# Editing a nanobody against a Nitrosotalea Roadblock/LAMTOR2 domain protein

The target was a Roadblock/LAMTOR2 domain-containing protein from Nitrosotalea, possibly just one domain of it.

Target sequence: MSIIHDNYFEFDILCNDIANLDNDVEFVAVLNHKGRVIETKARENGIDKILTMQKKEMFFMQCVLQISMNRDHDDEFGKVKSSILERERSTTLLFEFFNYVILVVSRPGLNPIQLKNSIMEKMNNIKKADLVC

The starting binder was a 116-residue nanobody (VHH), which could not be placed on the target with any confidence.

Starting design: QVQLQESGGGLVQAGGSLRLSCAASGNISRISYMGWYRQAPGKEREFVAGITSRATSYADSVKGRFTISRDNAKNTVYLQMNSLKPEDTAVYYCAANEKNVIDQYWGQGTQVTVSS

Here is the predicted structure of the unmutated complex.
Amino acid sequence: MSIIHDNYFEFDILCNDIANLDNDVEFVAVLNHKGRVIETKARENGIDKILTMQKKEMFFMQCVLQISMNRDHDDEFGKVKSSILERERSTTLLFEFFNYVILVVSRPGLNPIQLKNSIMEKMNNIKKADLVC
Amino acid sequence: QVQLQESGGGLVQAGGSLRLSCAASGNISRISYMGWYRQAPGKEREFVAGITSRATSYADSVKGRFTISRDNAKNTVYLQMNSLKPEDTAVYYCAANEKNVIDQYWGQGTQVTVSS
Repeated sequence: MSIIHDNYFEFDILCNDIANLDNDVEFVAVLNHKGRVIETKARENGIDKILTMQKKEMFFMQCVLQISMNRDHDDEFGKVKSSILERERSTTLLFEFFNYVILVVSRPGLNPIQLKNSIMEKMNNIKKADLVC
Repeated sequence: QVQLQESGGGLVQAGGSLRLSCAASGNISRISYMGWYRQAPGKEREFVAGITSRATSYADSVKGRFTISRDNAKNTVYLQMNSLKPEDTAVYYCAANEKNVIDQYWGQGTQVTVSS
């Protein structure tokens, strides 16, 4: 398995591609395994503006930890493809991408399965191109 | 403020080619992404192609037929459209994003019509 570094992936184009999938996408981020933001895109007056920096950092770490803890059962169930948490005022989607976590927050009422499938397609296209190069 | 001006639309027969241009002006120093979108009658606006300083991206329906490129000296992005099909008929819009921002500046659109 190849080791992939931040500057090898075009994460800014990936985040834009994901945001372009639907007008209800409010926030996109790529997080490393320690919860550090590698790339992020947000609406100017969106949901990320209601969080303090401390709460954002806690939220990011919680997202990364969720993925990490679920790996404990990879031998029984295989790797995590996606995680979807629907809340009254938002939907959070998480994806494992190599050693990164892709975080997407949208408004409620989207079809989250359709959005999840579209995001995974964008992720797969970047993965194939990077590995061939 | 950022202003975007599209040009190059028109009527073309199926199998033909067109090149769209989008010139950006104004306070463009924070622009990190530019892209093309299209809207056919009765449909929602959809992504066509996007470009940053490091990469390009395409919708599956246009991959291999359309090419996005950028002339930094002219602050202009192009969409070369080859092997055009009637289903490519739409108003094509240019959009731009500031770094780290999802919200976009938009051009007025240019009509592309592909006849059989």

All structures and changes in binding came from computation, not measurement. Residues are numbered sequentially along each chain, not by an antibody scheme, and edits always refer to the binder.

## Candidate 1: E98D

The prediction was that E98D may render the binder more potent than the starting design. The edit shortened a CDR3 side chain by one methylene while keeping its negative charge. The binder now had a credible pose, in which D98 only grazed K41, on a target strand. So faint a contact did not explain the improvement. This candidate became the current lead.

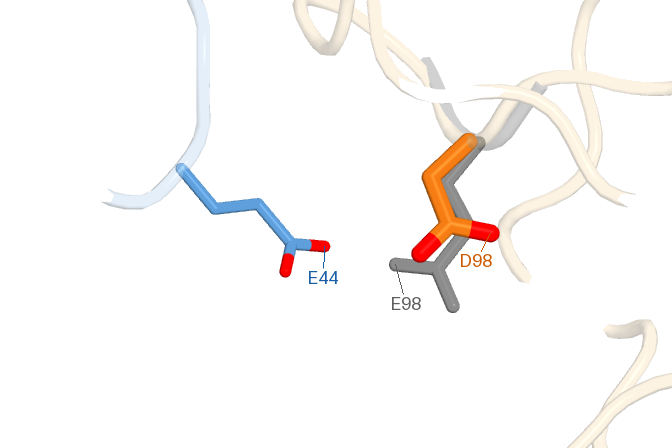
E98D near target E44, with the old side chain in gray, the new one in orange and target residues in blue. Dashes in these pictures mark polar contacts in a single prediction; the text goes by what most predictions agree on, which may be fewer bonds.

## Candidate 2: N100G/V101S/Q104K

Computed outcome of N100G/V101S/Q104K: a more stable complex than the current lead's. All three edits lay in CDR3. N100 had rested against target T40 and formed a backbone-to-backbone hydrogen bond with target A42. Glycine gave up the packing but kept the bond, which needs no side chain. S101 brushed target K41 and A42, as valine had, but no longer reached E44. K104, like the glutamine before it, lay at the fringe of target N20, and binder F47 newly packed against that residue.

Smaller side chains may have eased the loop against the strand, but no edit was tested alone. All three were carried forward.

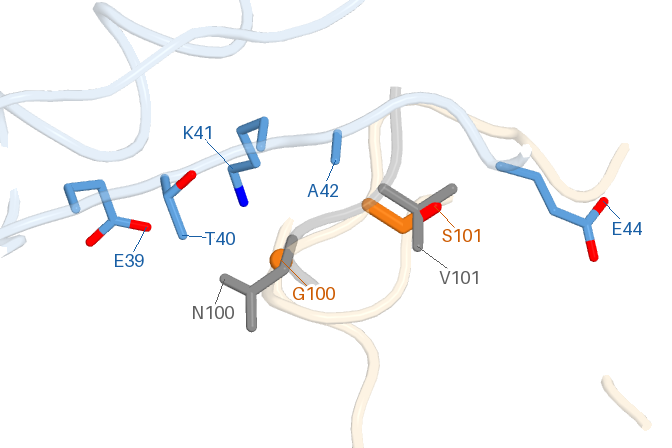
N100G and V101S with target E39, T40, K41, A42 and E44.

## Candidate 3: S32D

Variant S32D showed a predicted loss in affinity. In CDR1, S32 had lightly touched target D12 and K41, whereas the aspartate found no steady partner. A carboxylate near D12 that failed to pair with K41 could have been a liability. Binder D60 also moved away from the like-charged target E121, which by itself should have helped. The current lead was kept.

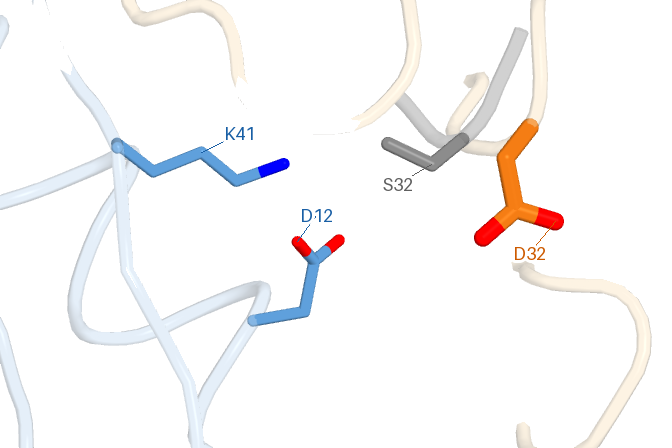
S32D with target D12 and K41.

## Candidate 4: I28T/S32D/I51M

In the model, I28T/S32D/I51M strongly favored complex formation. This time D32 formed a salt bridge with target K41, replacing the serine's glancing contacts. CDR1 position 28 had no steady target contact before or after, and CDR2 position 51 only skimmed target I13 as either residue.

Elsewhere, binder T52 gained a hydrogen bond to target D12, and binder D98 and S101 gained backbone hydrogen bonds to K41. Binder F47 and D103 stopped packing on target N20 and E44, respectively. Since S32D alone had fared worse, one or both companion edits probably shifted the loops enough for the charges to pair. This candidate became the current lead.

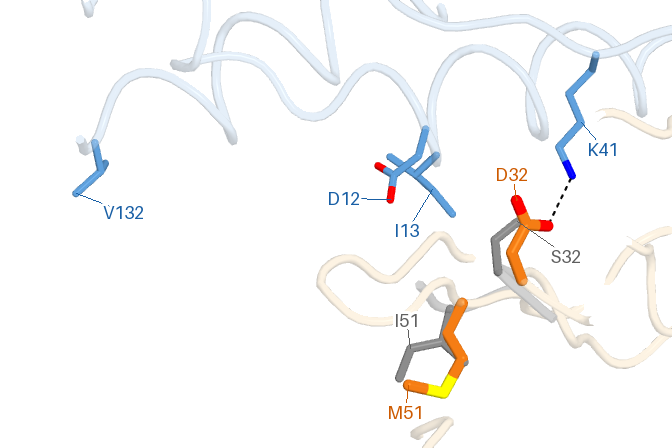
S32D and I51M with target D12, I13, K41 and V132.

## Candidate 5: G50A/S57T/K104S

G50A/S57T/K104S was predicted to leave the binder far less potent than the current lead. No reliable pose remained. In the current lead, CDR2 residue S57 packed on I13 and hydrogen-bonded to D17, both on a target helix, while G50 barely reached I13. Binder K104 by now donated a hydrogen bond to target N20.

The methyl groups added at 50 and 57 might have crowded the helix, and a serine at 104 was probably too short to reach N20. These effects could not be separated, and the edits were dropped.

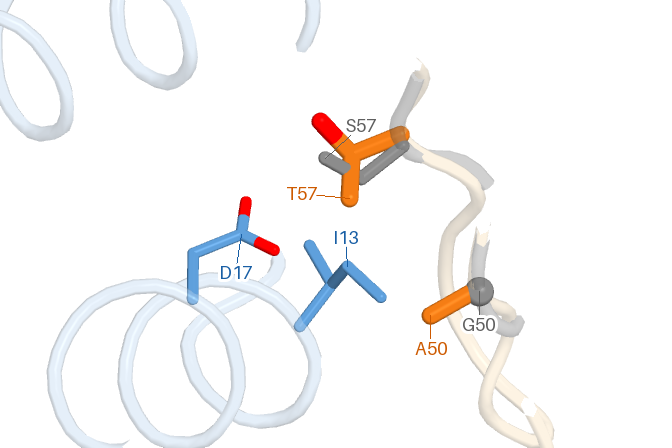
S57T and G50A, laid onto the earlier design's pose, with target I13 and D17.

## Candidate 6: Y33F/S57D/D103E

Modelled outcome of Y33F/S57D/D103E: a greatly destabilized complex. The binder had no dependable placement. In CDR1, Y33 had packed on target I13 and N16 and hydrogen-bonded to N20; phenylalanine kept the ring but lacked the hydroxyl. S57D put a negative charge where serine had bonded to the acidic target D17.

In CDR3, D103 had packed on and formed a salt bridge with target R43, and hydrogen-bonded to the backbone of E44 despite their like charges. A longer glutamate might not preserve that geometry. Any of the three could have been responsible, and none was kept.

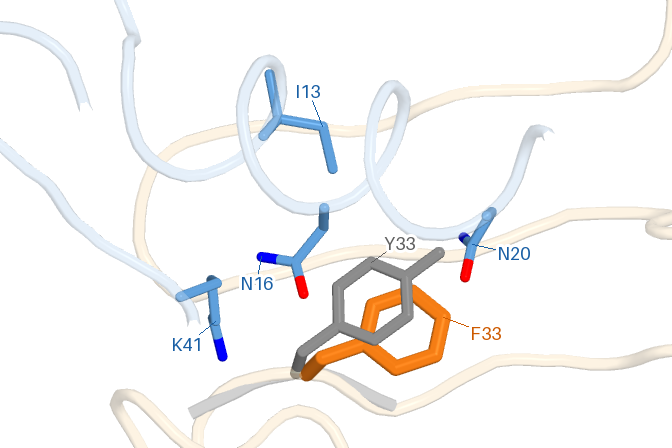
Y33F, laid onto the earlier design's pose, with target I13, N16, N20 and K41.

## Candidate 7: G50K/A55L/S101A

Variant G50K/A55L/S101A gave a large loss in computed affinity. Its position on the target became uncertain. A55, in CDR2, had packed against target E10 and I13, and G50 sat at the edge of I13, so leucine and lysine may have been too bulky there. S101 had bonded to target K41 through the backbone, which alanine could in principle also do. The current lead stood.

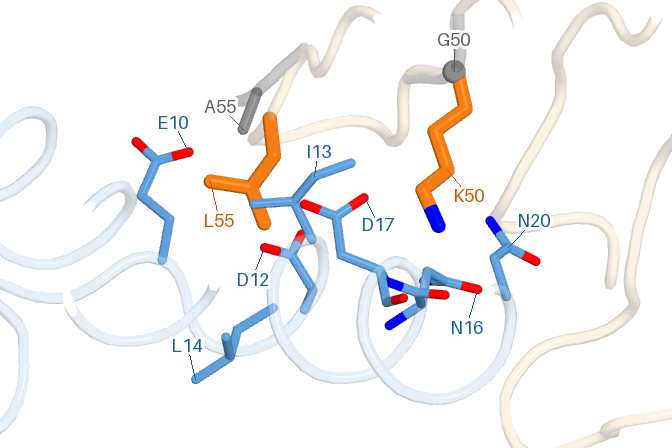
A55L and G50K, laid onto the earlier design's pose, with target E10, D12, I13, L14, N16, D17 and N20.

## Candidate 8: G100Q

G100Q likely disfavored complex formation, and by a wide predicted margin. This single edit left no trustworthy pose. G100 had paired its backbone with that of target A42. Asparagine had made the same bond in an earlier lead, so glycine was not strictly required for it. Perhaps glutamine was too long, or the loop as now seated depended on glycine's flexibility. The edit was discarded.

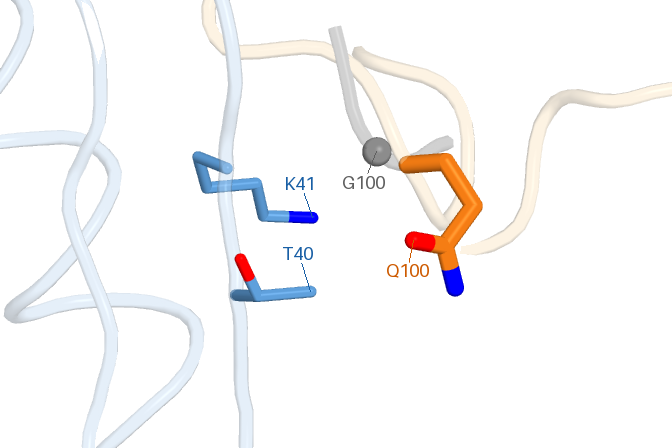
G100Q with target T40 and K41.

## Candidate 9: Y33H/G50A/R54G

Y33H/G50A/R54G was expected to make the binder much less potent. Again no pose could be assigned with confidence. R54, in CDR2, had packed on target D12 and formed a salt bridge with it, neither of which a glycine could be expected to replace. Histidine, being shorter, might not span target I13, N16 and N20 as Y33 had, and A50 added a methyl near I13. Their individual shares were unknown, and the current lead was retained.

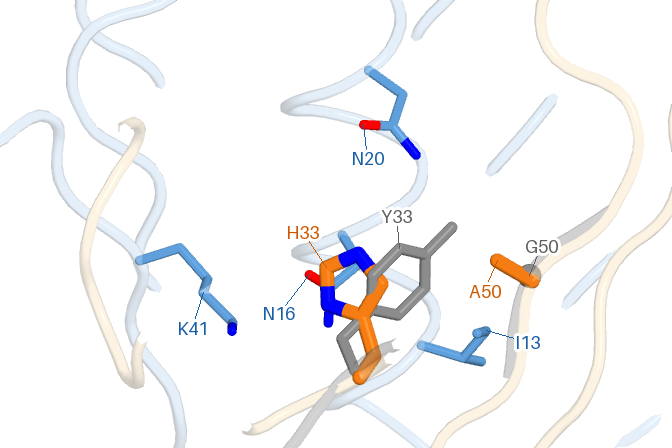
Y33H and G50A, laid onto the earlier design's pose, with target I13, N16, N20 and K41.

## Candidate 10: Y33F/D98K/G100L

Predicted outcome of Y33F/D98K/G100L: a far less stable complex. The model could not settle on a pose. Phenylalanine could not make Y33's hydrogen bond to target N20. D98K placed a positive charge where aspartate had made a backbone bond to the positive target K41. G100L added bulk at the pairing with target A42, where glutamine alone had been enough to undo the pose. Nothing was carried forward.

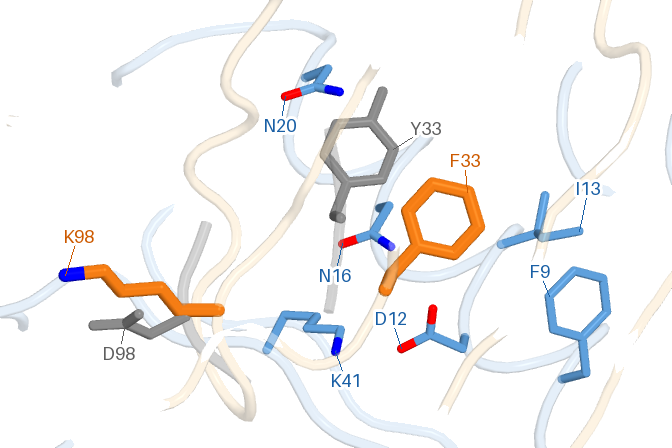
Y33F and D98K with target F9, D12, I13, N16, N20 and K41.

## Candidate 11: D98Y

Variant D98Y showed essentially no change in predicted affinity. The backbone hydrogen bond to target K41 faded to a marginal contact, while binder D103 regained its packing on target E44. The two changes may have offset each other. In this setting, position 98 apparently needed neither a negative charge nor a small side chain. With no clear gain, the current lead kept D98.

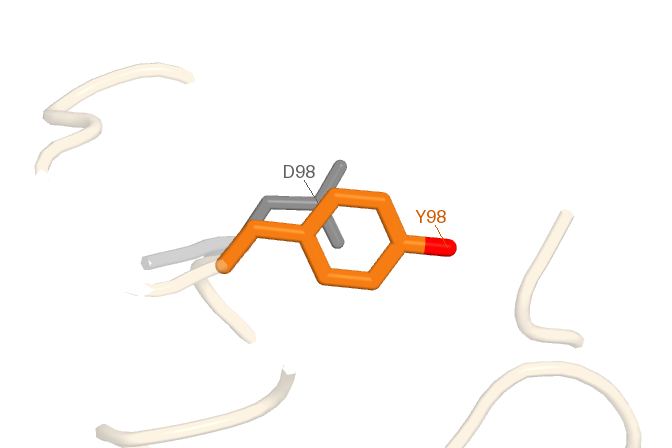
D98Y, with no target residue close enough to be drawn.

## Candidate 12: Y33W/A55G/S101V

By the calculation, Y33W/A55G/S101V strongly disfavored complex formation. A pose survived, showing what had changed. W33 still packed on target N16 but lost tyrosine's packing on I13 and its hydrogen bond to N20. G55 only grazed target E10 and I13, where alanine had packed, and binder S57 also stopped packing on I13.

V101 leaned on target E44 instead of bonding to K41, and binder D98 lost its K41 bond too. Binder D32 and D98 now lay near the like-charged target D12 and E44, respectively. The hold on both helix and strand seemed to have loosened, though no single edit could be blamed. All three were dropped.

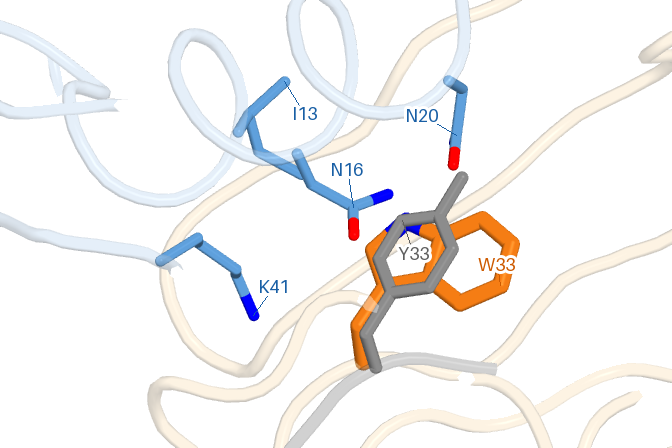
Y33W with target I13, N16, N20 and K41.

## Candidate 13: N97D

The model suggested that N97D may render the binder far less potent. The pose was no longer reliable, although N97, in CDR3, had only brushed target N16 and K41. Those contacts did not account for so large an effect. Aspartate is nearly the same shape as asparagine, so the added charge or the loss of a hydrogen-bond donor that supported the loop were plausible causes. N97 was kept.

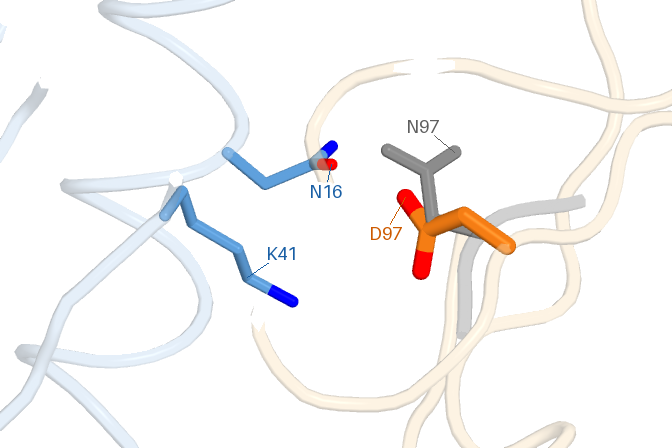
N97D with target N16 and K41.

## Candidate 14: Y33H/D98Q/D103E

Computed outcome of Y33H/D98Q/D103E: a sharply destabilized complex. No convincing pose emerged. The edits disturbed Y33's fit against target I13, N16 and N20, D98's backbone bond to K41, and D103's contacts with R43 and E44. Since position 98 had tolerated tyrosine, Y33H and D103E were the likelier causes, though neither was isolated. The current lead was unchanged.

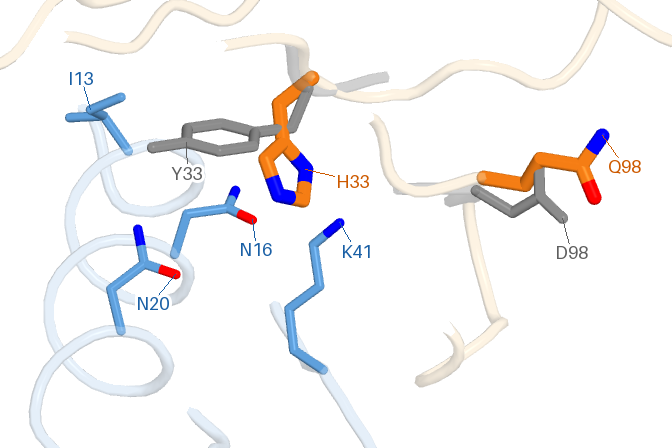
Y33H and D98Q, laid onto the earlier design's pose, with target I13, N16, N20 and K41.

## Candidate 15: Y33N/T56I/S57F

Variant Y33N/T56I/S57F brought a large predicted loss in affinity. It too lacked a credible placement. Asparagine removed the ring that Y33 had laid on target I13 and N16. Phenylalanine was much larger than S57 and could not replace its hydrogen bond to target D17. T56, in CDR2, had made only slight contact with I13, leaving the effect of isoleucine unclear. These edits were not kept.

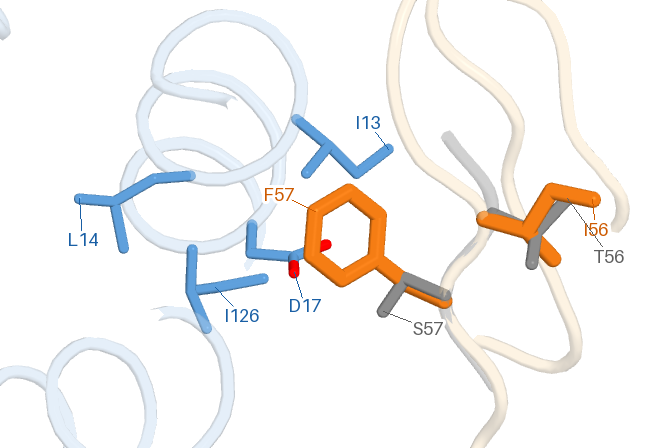
S57F and T56I, laid onto the earlier design's pose, with target I13, L14, D17 and I126.

## The final design and what the target favors

The best design was candidate 4, carrying I28T/S32D/I51M/E98D/N100G/V101S/Q104K. It was predicted to bind far better than the starting design, with moderate confidence in the interface.

Final design: QVQLQESGGGLVQAGGSLRLSCAASGNTSRIDYMGWYRQAPGKEREFVAGMTSRATSYADSVKGRFTISRDNAKNTVYLQMNSLKPEDTAVYYCAANDKGSIDKYWGQGTQVTVSS

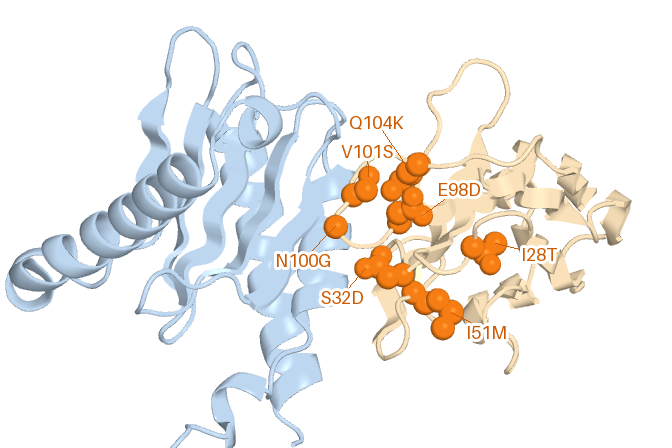
The whole final complex, with the target in pale blue, the binder in pale orange and side chains that differ from the start as orange spheres.

The predictions favored a binder that held both the target helix from D12 to N20 and the strand and loop from K41 to E44. On the helix side, the binder used tyrosine at 33 for packing and a hydrogen bond to N20, which binder Y37 and K104 also bonded to. Binder R54 and T52 met the acidic D12 with a positive charge and a hydrogen bond. Small residues, A55 and S57, fitted against I13, with the serine also bonding to D17.

On the strand side, recognition relied heavily on backbone hydrogen bonds, from binder G100 and I102 to A42 and from D98 and S101 to K41. The hydrophobic I102, never edited, packed against target A19, V25, E26 and K41 to R43. Aspartates at binder positions 32 and 103 paired with K41 and R43, although D32 was favored only in the company of I28T/I51M.

The clearest things to avoid were glutamine at 100 and aspartate at 97, each very costly alone in the predictions, whereas position 98 accepted tyrosine. Replacing Y33, enlarging G50, A55 or S57, removing R54 and lengthening D103 also appeared unfavorable, but these were only ever tested in combination with other edits.